Engineer: The target is a YwbE family protein, and I number both chains sequentially from the first residue shown.

Target sequence: MSLEARAGTEPKRSGTEAEAIGSRRSMDGKNRKDIKPGMKVEIILKRDQKTGKLTEGVVKEILTNSSFHPHGIKVRLADGQVGRVARIVG

Starting nanobody, the first template: QVQLQESGGGLVQAGGSLRLSCAASGSDFFEAPVGWYRQAPGKQRELVAHSLSIRFLYYADSVKGRFTISRDNAKNTVYLQMNSLKPEDTAVYYCNAEEDEDEPNDTEYWGQGTQVTVSS

Backbone model:
Amino acid sequence: MSLEARAGTEPKRSGTEAEAIGSRRSMDGKNRKDIKPGMKVEIILKRDQKTGKLTEGVVKEILTNSSFHPHGIKVRLADGQVGRVARIVG
Amino acid sequence: QVQLQESGGGLVQAGGSLRLSCAASGSDFFEAPVGWYRQAPGKQRELVAHSLSIRFLYYADSVKGRFTISRDNAKNTVYLQMNSLKPEDTAVYYCNAEEDEDEPNDTEYWGQGTQVTVSS
């Protein structure tokens, strides 16, 4: 048996690290495809842009039409508040 | 309806500096998300710098430390200060503005562009 034969061709560490980096990027709320109604997110409201305070809520509606926004995808939460996603919680 | 006009482009030697301006007219522009994009011939347009507010700024990795976005709300104008310019910065630079953050839409406004040419 050769566990080493499987391990000996393991550029998968590089591939796994690249995938992990991509996953962390997908949690930052900048890509529209990563956000769906029903997800729990933290957003920055307009009134909180000075402080950076985050507001947690559930996405009701995605308002940004483009695939990417450098400050986060704009959403409406179930409670009606509008802001930019800073982090996808779950 | 917002209208945007860029200015301040030109020819400059590598290592030099330029300040681009984007003047807005037509409607209230204050606190709108604003940004600078650039496009070199044969390349895709790329985001260079973006301002959501004074606190939240974005810079592309290729320009961090060299470029600074700012705005003067009294003049309804957005600036891009470009220092330590490189030939790779040669492009048409476009100003972009978006609807107010409270508006439930993502309407964007674009200027016509200003050419920046950096010679070595």
């Amino acid at each position: 048996m050769s566990l080493e034969a499987r391990a000996g061709t393991e550029p998968k560490r590089s591939g796994t690290e690249a995938e992990a980096i991509g996953s962390r990027r997908s949690m930052d709320g900048k890509n529209r495809k990563d956000i769906k109604p029903g997800m729990k997110v933290e957003i920055i409201l307009k009134r909180d842009q000075k402080t950076g305070k985050l507001t947690e809520g559930v996405v009701k509606e995605i308002l940004t039409n483009s695939s990417f926004h450098p400050h986060g995808i704009k959403v409406r939460l179930a409670d009606g508040q509008v802001g930019r996603v800073a982090r996808i919680v779950g | 309806q917002v209208q945007l006009q860029e200015s301040g482009g030109g020819l400059v030697q590598a290592g030099g500096s330029l300040r681009l301006s984007c003047a807005a007219s037509g409607s209230d522009f204050f606190e709108a998300p604003v940004g600078w994009y650039r496009q070199a011939p044969g390349k895709q347009r790329e985001l260079v710098a973006h301002s959501l507010s004074i606190r939240f700024l974005y810079y592309a990795d290729s320009v961090k430390g060299r470029f600074t976005i700012s705005r003067d709300n009294a003049k309804n104008t957005v600036y891009l200060q470009m220092n330590s310019l490189k030939p790779e910065d040669t492009a048409v630079y476009y100003c972009n503005a978006e609807e107010d953050e409270d508006e439930p839409n993502d309407t964007e406004y674009w200027g016509q562009g200003t050419q920046v040419t950096v010679s070595s």

Analyst: The structures and binding effects discussed here are all computed, read from how a structure prediction model rates the interface, and none has been measured.

Engineer: The first variant carries four mutations: Phe56 to Asn in CDR2, and Glu101 to Gly, Asp102 to Ser and Pro104 to Gly in CDR3. Does this set reduce how well the binder holds onto the target?

Analyst: In the template, Phe56 lies against the target's Ile44, Gln49 and Gly52. Glu101 forms a salt bridge with Arg84, a hydrogen bond with Gln49 and contacts with Lys46. Asp102 also touches Lys46, and Pro104 covers Leu63. Yes, the hold is predicted to weaken, so the template stays. Asn56 only grazes Gln49 and His71, Gly101 and Ser102 have no lasting contact, and Gly104 gains a backbone hydrogen bond to Lys74. Losing negative charge near Lys46 and Arg84 probably hurts, though four mutations together can't be ranked.

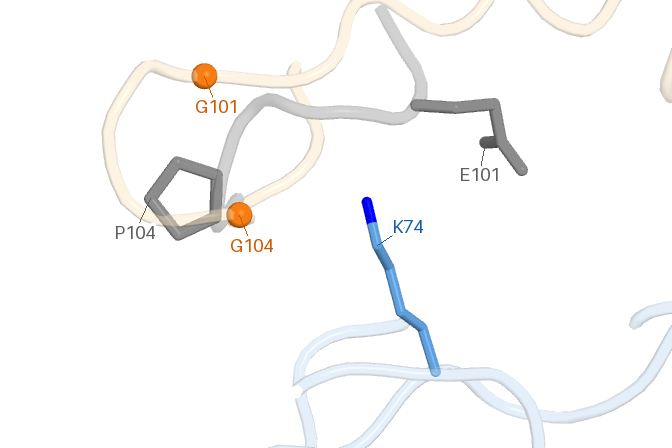
Close-up of Glu101 to Gly and Pro104 to Gly, the old binder laid onto the new pose, with old side chains gray, new ones orange and the target's Lys74 blue. These views use one predicted model apiece and draw its polar contacts as dashes; only those that persist from model to model count as bonds in the text.

Engineer: Next is a single mutation in CDR1, Pro33 to Ile. How does it alter the way the binder recognises the target?

Analyst: Pro33 makes only slight contact with the target's Arg84. Recognition is predicted to worsen, and the template is kept. Ile33 lightly meets His69, His71 and Arg84, but the pose shifts: binder Asp100 swaps its salt bridge with Lys46 for one with Lys74, and Glu101 no longer rests on Lys46. The loss belongs to this mutation, but the contacts don't settle why.

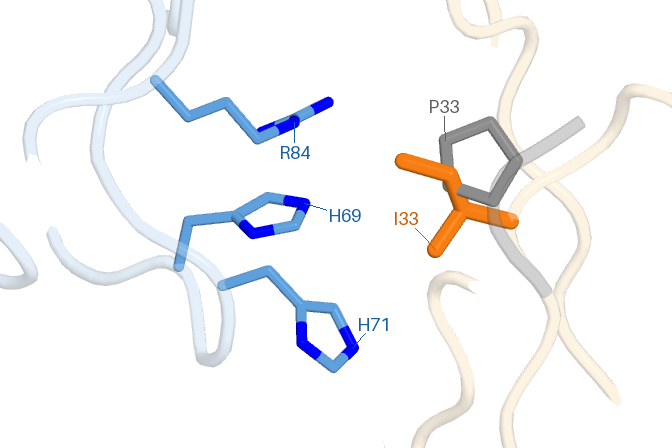
Close-up of Pro33 to Ile, with the target's His69, His71 and Arg84.

Engineer: Now CDR2, with His50 to Ser. Is this variant going to bind the target worse?

Analyst: His50 sits against the target's Pro70 and His71 and hydrogen-bonds to His71. No, it is predicted to bind better, and it becomes the template. Ser50 keeps all of those contacts. Around it, binder Pro33 now rests on His69 and His71, and Tyr58 reaches Phe68, while the salt bridges from Glu98 to Arg84 and from Asp100 to Lys46 disappear. A plausible reason is size: the smaller side chain may let its neighbours sit closer.

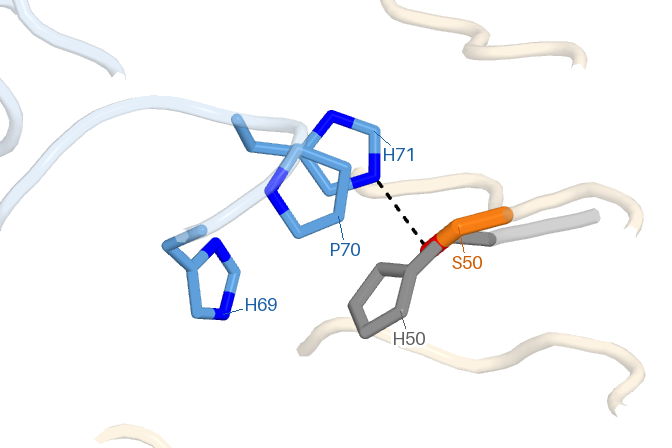
Close-up of His50 to Ser, with the target's His69, Pro70 and His71.

Engineer: On that template, the next variant combines Ser50 to His, Ser53 to Asn and Arg55 to Asp in CDR2 with Glu101 to Gly in CDR3. I'm worried it might wreck binding. Should I be?

Analyst: Ser50 holds Pro70 and His71 as before, Ser53 grazes Gln49, Arg55 lies along Lys50 and Thr51, and Glu101 gives a backbone hydrogen bond to Lys74. Yes, binding is predicted to be much worse, and the template stands. His50 repeats the serine's contacts, Asn53 gains a hydrogen bond to Gln49, Asp55 only skims Lys50, and Gly101 keeps its backbone bond. But Pro33 loses both His69 and His71, perhaps because the larger His50 crowds it. The four mutations can't be separated.

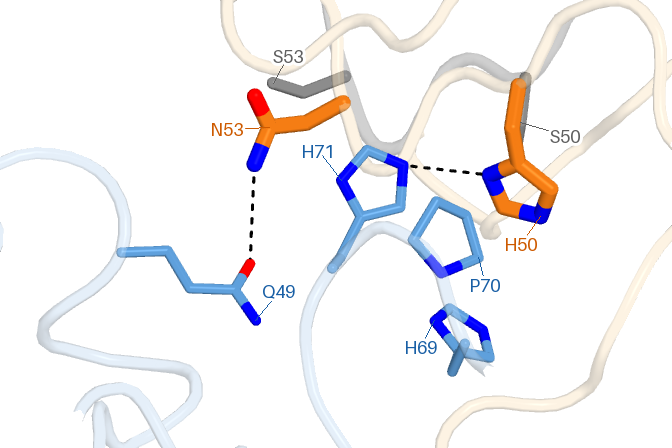
Close-up of Ser50 to His and Ser53 to Asn, the old binder laid onto the new pose, with the target's Gln49, His69, Pro70 and His71.

Engineer: Then Pro33 to Leu, Tyr58 to Phe, Glu98 to Gln and Pro104 to Met, spread over all three CDRs. Does this set reduce the binder's hold?

Analyst: Pro33 touches the target's His69 and His71, Tyr58 covers Phe68 and Pro70, Glu98 hydrogen-bonds to His69, and Pro104 sits on Leu63. Yes, the hold is predicted to drop sharply, and the template is unchanged. The model finds no dependable placement for this variant, so there are no new contacts to interpret and no way to single out a mutation.

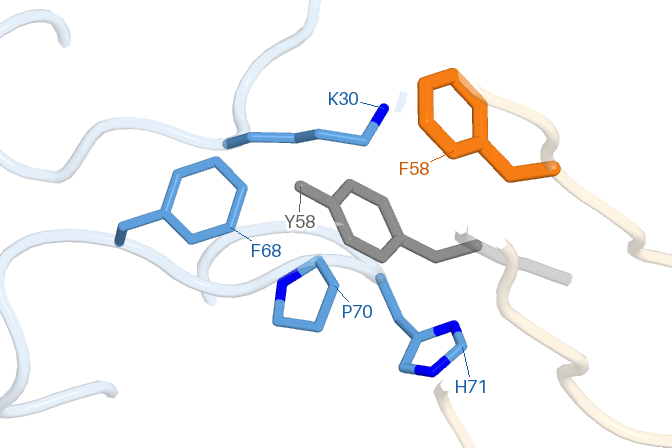
Close-up of Tyr58 to Phe, with the target's Lys30, Phe68, Pro70 and His71.

Engineer: The next variant has Asp28 to Thr in CDR1, Arg55 to Asp and Phe56 to Asn in CDR2, and Asp100 to Glu in CDR3. How does that alter recognition?

Analyst: Asp28 touches nothing on the target. Arg55 meets Lys50 and Thr51, Phe56 covers Ile44, Gln49 and Gly52, and Asp100 forms salt bridges with Lys74 and Arg84 plus a backbone hydrogen bond to Lys46. Recognition is predicted to worsen, so the template remains. Thr28 is still free of the target, Asp55 has let go, and Asn56 hydrogen-bonds to His71. Glu100 touches Lys46 and pairs with Arg84, but not with Lys74, and binder Asp106 loses its salt bridge to Lys74 too. That weaker charge pairing at Lys74 is a likely contributor, not a proven cause.

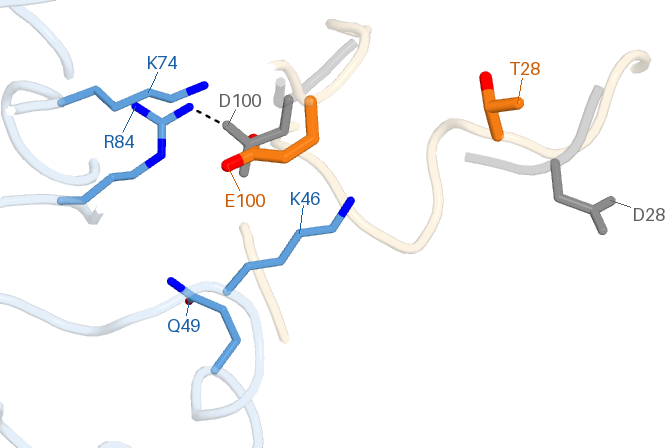
Close-up of Asp100 to Glu and Asp28 to Thr, with the target's Lys46, Gln49, Lys74 and Arg84.

Engineer: Next come Ser50 to His, Arg55 to Asp, Asp100 to Glu and Asn105 to Arg, the last two in CDR3. Is this variant going to bind the target worse?

Analyst: The first three positions have the template contacts already described. Asn105 bonds backbone to backbone with Leu63, and also touches and hydrogen-bonds to Asn65. Yes, much worse, according to the prediction, and the template stays. Again the modelled binder has no reliable position on the target, so the contacts can't explain the result or assign blame.

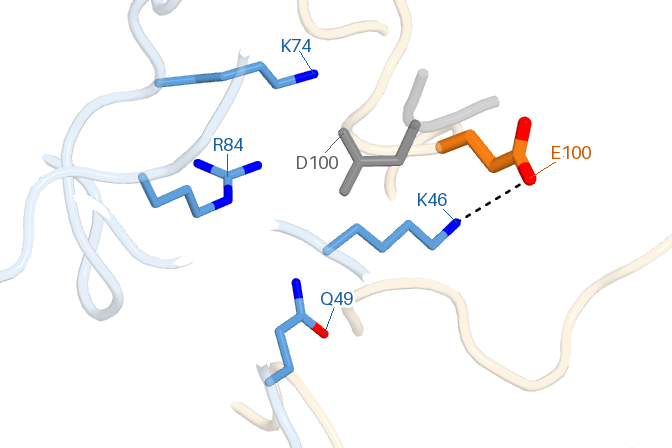
Close-up of Asp100 to Glu, with the target's Lys46, Gln49, Lys74 and Arg84.

Engineer: This one is all CDR3: Asp100 to Glu, Glu103 to Asp, Pro104 to Gly and Asn105 to Arg. Might it wreck binding?

Analyst: Asp100 and Asn105 start with the contacts just covered, Glu103 only brushes Leu63, and Pro104 rests on Leu63. No, it is predicted to enhance binding, and all four mutations enter the template. Glu100 forms a salt bridge with Lys74, while Asp103 and Gly104 give backbone hydrogen bonds to Arg76 and Lys74. Arg105 forms a salt bridge with the target's Glu61, and its side chain lies on Leu63 and hydrogen-bonds to that residue's backbone. Arginine's positive charge suits Glu61, which may help, but the gain belongs to the group.

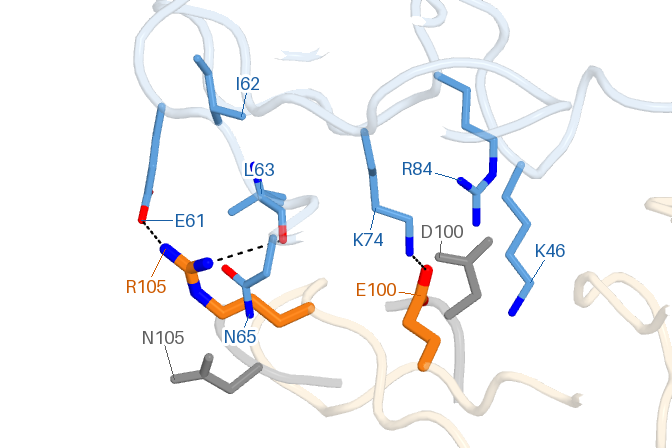
Close-up of Asn105 to Arg and Asp100 to Glu, with the target's Lys46, Glu61, Ile62, Leu63, Asn65, Lys74 and Arg84.

Engineer: With that template, a single mutation: Pro33 to Trp in CDR1. Does it reduce the binder's hold?

Analyst: Pro33 touches the target's His69 and His71. Yes, the hold is predicted to fall greatly, and the template is kept. Trp33 contacts His69, Pro70 and His71, yet its neighbours pay for it: Ser50 comes off His71, Leu52 loses a backbone hydrogen bond to His71, and Tyr58 leaves Phe68. The large ring probably crowds them out.

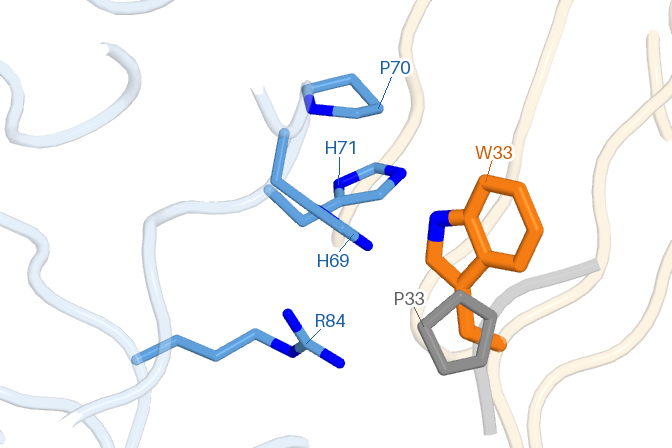
Close-up of Pro33 to Trp, with the target's His69, Pro70, His71 and Arg84.

Engineer: Phe56 to Asn now comes alone, in CDR2. How does it alter recognition?

Analyst: Phe56 covers the target's Ile44, Gln49 and Gly52. Recognition is predicted to be about the same, so the mutation isn't carried forward. Asn56 touches His71 and hydrogen-bonds to it, and that polar contact may roughly repay the lost hydrophobic one.

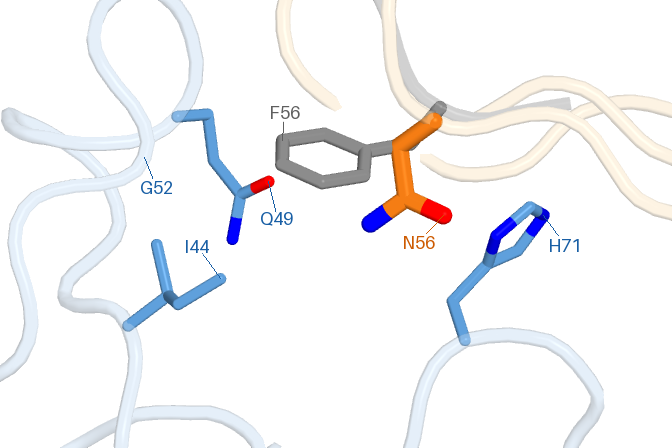
Close-up of Phe56 to Asn, with the target's Ile44, Gln49, Gly52 and His71.

Engineer: Next are Ser50 to Thr and Tyr58 to Phe in CDR2, with Glu100 to Lys and Gly104 to Trp in CDR3. Is this variant going to bind the target worse?

Analyst: Ser50 holds Pro70 and His71, Tyr58 covers Phe68 and Pro70, Glu100 forms a salt bridge with Lys74, and Gly104 offers Lys74 a backbone hydrogen bond. Yes, it is predicted to be much worse, and the template stands. The model can't settle the binder on the target, so no new contacts can be trusted. Lys100 would set positive charge near the target's Lys74, which is unlikely to help, but the other three mutations may matter as much.

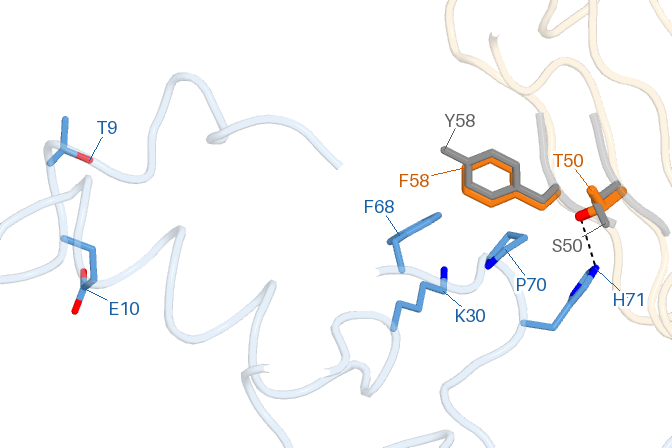
Close-up of Tyr58 to Phe and Ser50 to Thr, with the target's Thr9, Glu10, Lys30, Phe68, Pro70 and His71.

Engineer: Then Pro33 to Tyr, Ser51 to Glu, Tyr58 to Val and Glu108 to Tyr. I'm worried this might wreck binding. Should I be?

Analyst: Pro33 and Tyr58 have their usual contacts, Ser51 in CDR2 grazes His71, and Glu108, late in CDR3, touches nothing. Yes, binding is predicted to worsen greatly, and the template stays. Tyr33 meets His69, Pro70 and His71, Glu51 still just grazes His71, and Tyr108 brushes Thr64 and His69. Val58 keeps Pro70 and adds His71 but loses Phe68, and Ser50 comes off His71. Without an aromatic ring at 58, Phe68 is probably less well covered, though this is one change among four.

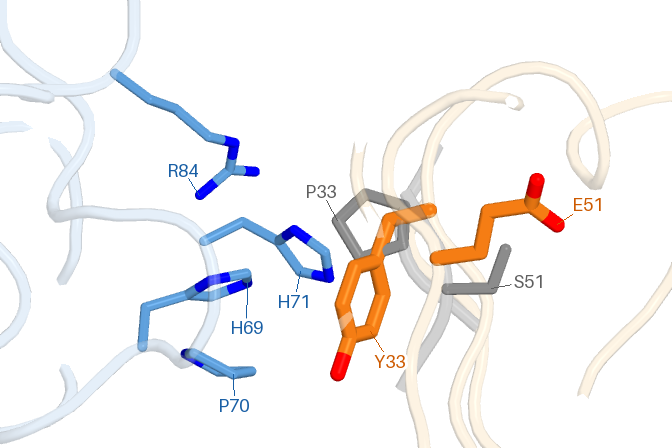
Close-up of Pro33 to Tyr and Ser51 to Glu, with the target's His69, Pro70, His71 and Arg84.

Engineer: The next set is Asp28 to Thr, Ala32 to Leu and Pro33 to Ile in CDR1, plus Phe56 to Asn in CDR2. Does it reduce the binder's hold?

Analyst: Asp28 and Ala32 touch nothing on the target, Pro33 meets His69 and His71, and Phe56 covers Ile44, Gln49 and Gly52. No, the hold is predicted to become firmer, and all four mutations join the template. Thr28 and Leu32 still make no contact, Ile33 keeps only His71, and Asn56 hydrogen-bonds to both Gln49 and His71. Those polar partners suit asparagine, but it was neutral alone on this same template, so the contacts don't fully explain the gain.

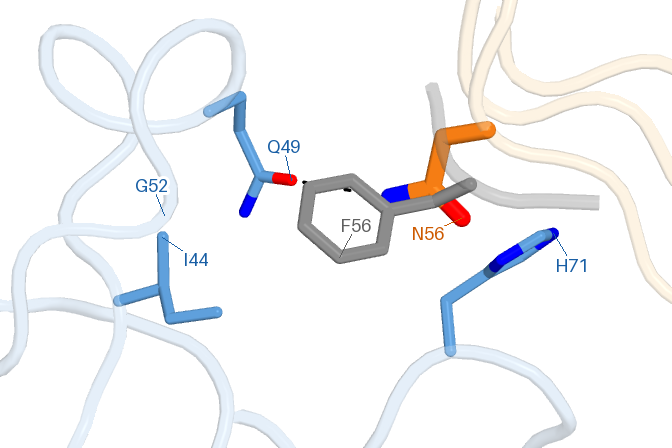
Close-up of Phe56 to Asn, with the target's Ile44, Gln49, Gly52 and His71.

Engineer: On the updated template, we have Ser51 to Trp and Asn56 to Ser in CDR2, and Glu100 to Val and Arg105 to Trp in CDR3. How does this set alter recognition?

Analyst: Ser51 grazes His71, and Asn56 hydrogen-bonds to Gln49 and His71. Glu100 forms salt bridges with Lys46 and Lys74, and Arg105 pairs with Glu61 and holds Leu63. Recognition is predicted to become much worse, so the template is retained. Trp51 still only grazes His71, Ser56 keeps His71 but not Gln49, Val100 merely touches Lys46, and Trp105 lies on Leu63, Thr64 and Asn65. The likeliest reason is charge: two uncharged side chains replace both salt-bridging ones.

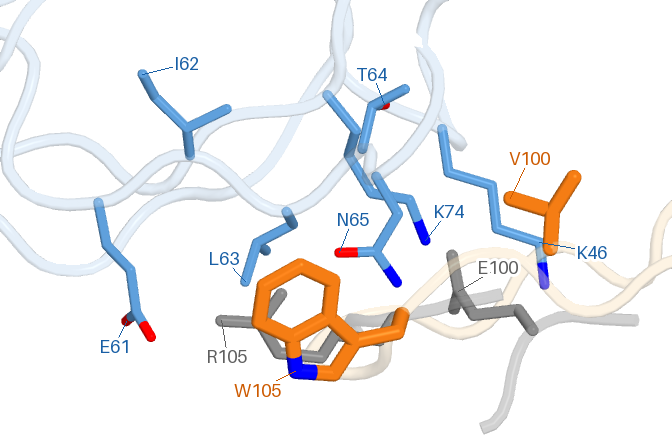
Close-up of Arg105 to Trp and Glu100 to Val, with the target's Lys46, Glu61, Ile62, Leu63, Thr64, Asn65 and Lys74.

Engineer: Now Val34 to Ile alone, in CDR1. Is this variant going to bind the target worse?

Analyst: Val34 has no contact with the target. No, it is predicted to bind about equally well, and the template doesn't change. Ile34 makes no contact either, and although the pose moves, a slightly larger hydrophobic side chain away from the target plausibly matters little.

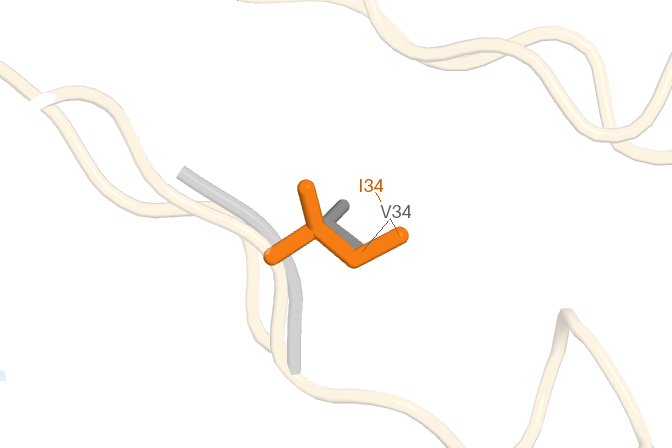
Close-up of Val34 to Ile, with no target residue close enough to be drawn.

Engineer: Next, Ser50 to His and Leu52 to Phe in CDR2, with Glu101 to Gly and Arg105 to Tyr in CDR3. Might this wreck binding?

Analyst: Ser50 holds Pro70 and His71. Leu52 lies on Gln49 and His71, with a backbone hydrogen bond to His71. Glu101 now has no lasting contact, and Arg105 pairs with Glu61 and holds Leu63. Yes, binding is predicted to be much worse, and the template stays. His50 and Phe52 keep the old contacts, Phe52 adds Arg84, and Gly101 touches nothing. Tyr105 still hydrogen-bonds to Glu61 and covers Leu63, but being neutral it can't replace the salt bridge, which may be part of the loss.

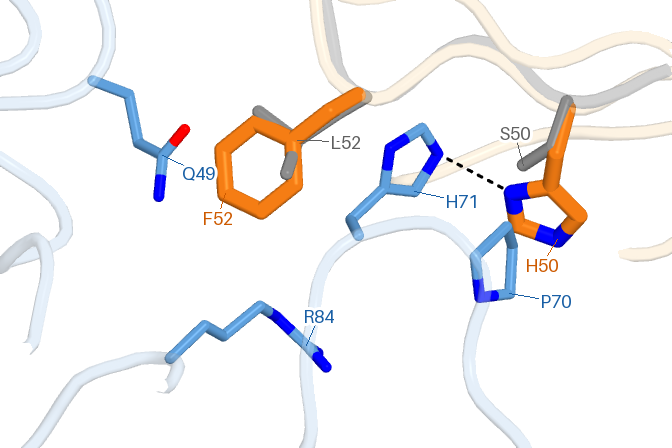
Close-up of Leu52 to Phe and Ser50 to His, with the target's Gln49, Pro70, His71 and Arg84.

Engineer: Which design comes out best overall?

Analyst: The template formed by the set with Thr28, Leu32, Ile33 and Asn56, which also carries Ser50, Glu100, Asp103, Gly104 and Arg105. It is predicted to bind far better than the starting design.

Best design: QVQLQESGGGLVQAGGSLRLSCAASGSTFFELIVGWYRQAPGKQRELVASSLSIRNLYYADSVKGRFTISRDNAKNTVYLQMNSLKPEDTAVYYCNAEEEEDDGRDTEYWGQGTQVTVSS

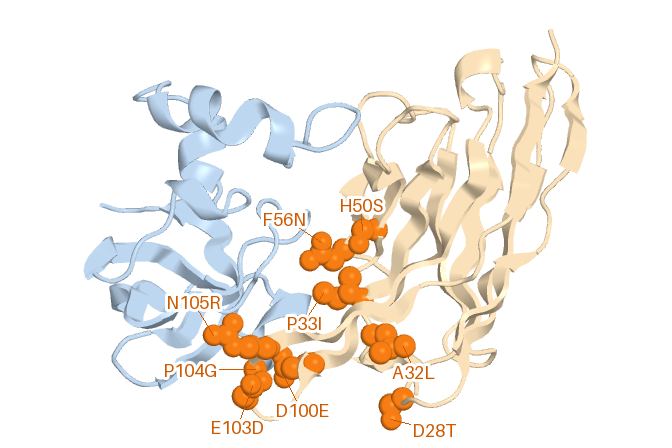
The whole final complex, target pale blue and binder pale orange, with the side chains that differ from the start as orange spheres.

Engineer: So what does this target want from a binder?

Analyst: The predictions favor two complementary patches. CDR2 covers the target's Gln49 and the stretch from Phe68 to His71. There, a small polar residue suits position 50: serine beats histidine in a direct swap, and every set that brought histidine back, or tried threonine, did much worse. Leu52 and Tyr58 are best left alone, since each replacement came in a losing set. Position 56 is more forgiving, with asparagine matching phenylalanine when tested alone.

CDR3 answers charge with charge. An acidic residue at 100 faces Lys46 and Lys74, and Asp106 pairs with Lys74 and Arg84. Arg105 faces Glu61, although arginine also appeared in one failed set. Asp103 and Gly104 contribute backbone hydrogen bonds to Arg76 and Lys74.

Avoid tryptophan at 33, which is harmful by itself; tyrosine and leucine also sat in failing sets. Isoleucine there depends on context, losing alone on the starting design but belonging to a winning set later. Lysine or valine at 100, tryptophan or tyrosine at 105, glycine at 101 and aspartate at 55 appeared only in losing sets, so they are poor bets rather than proven faults.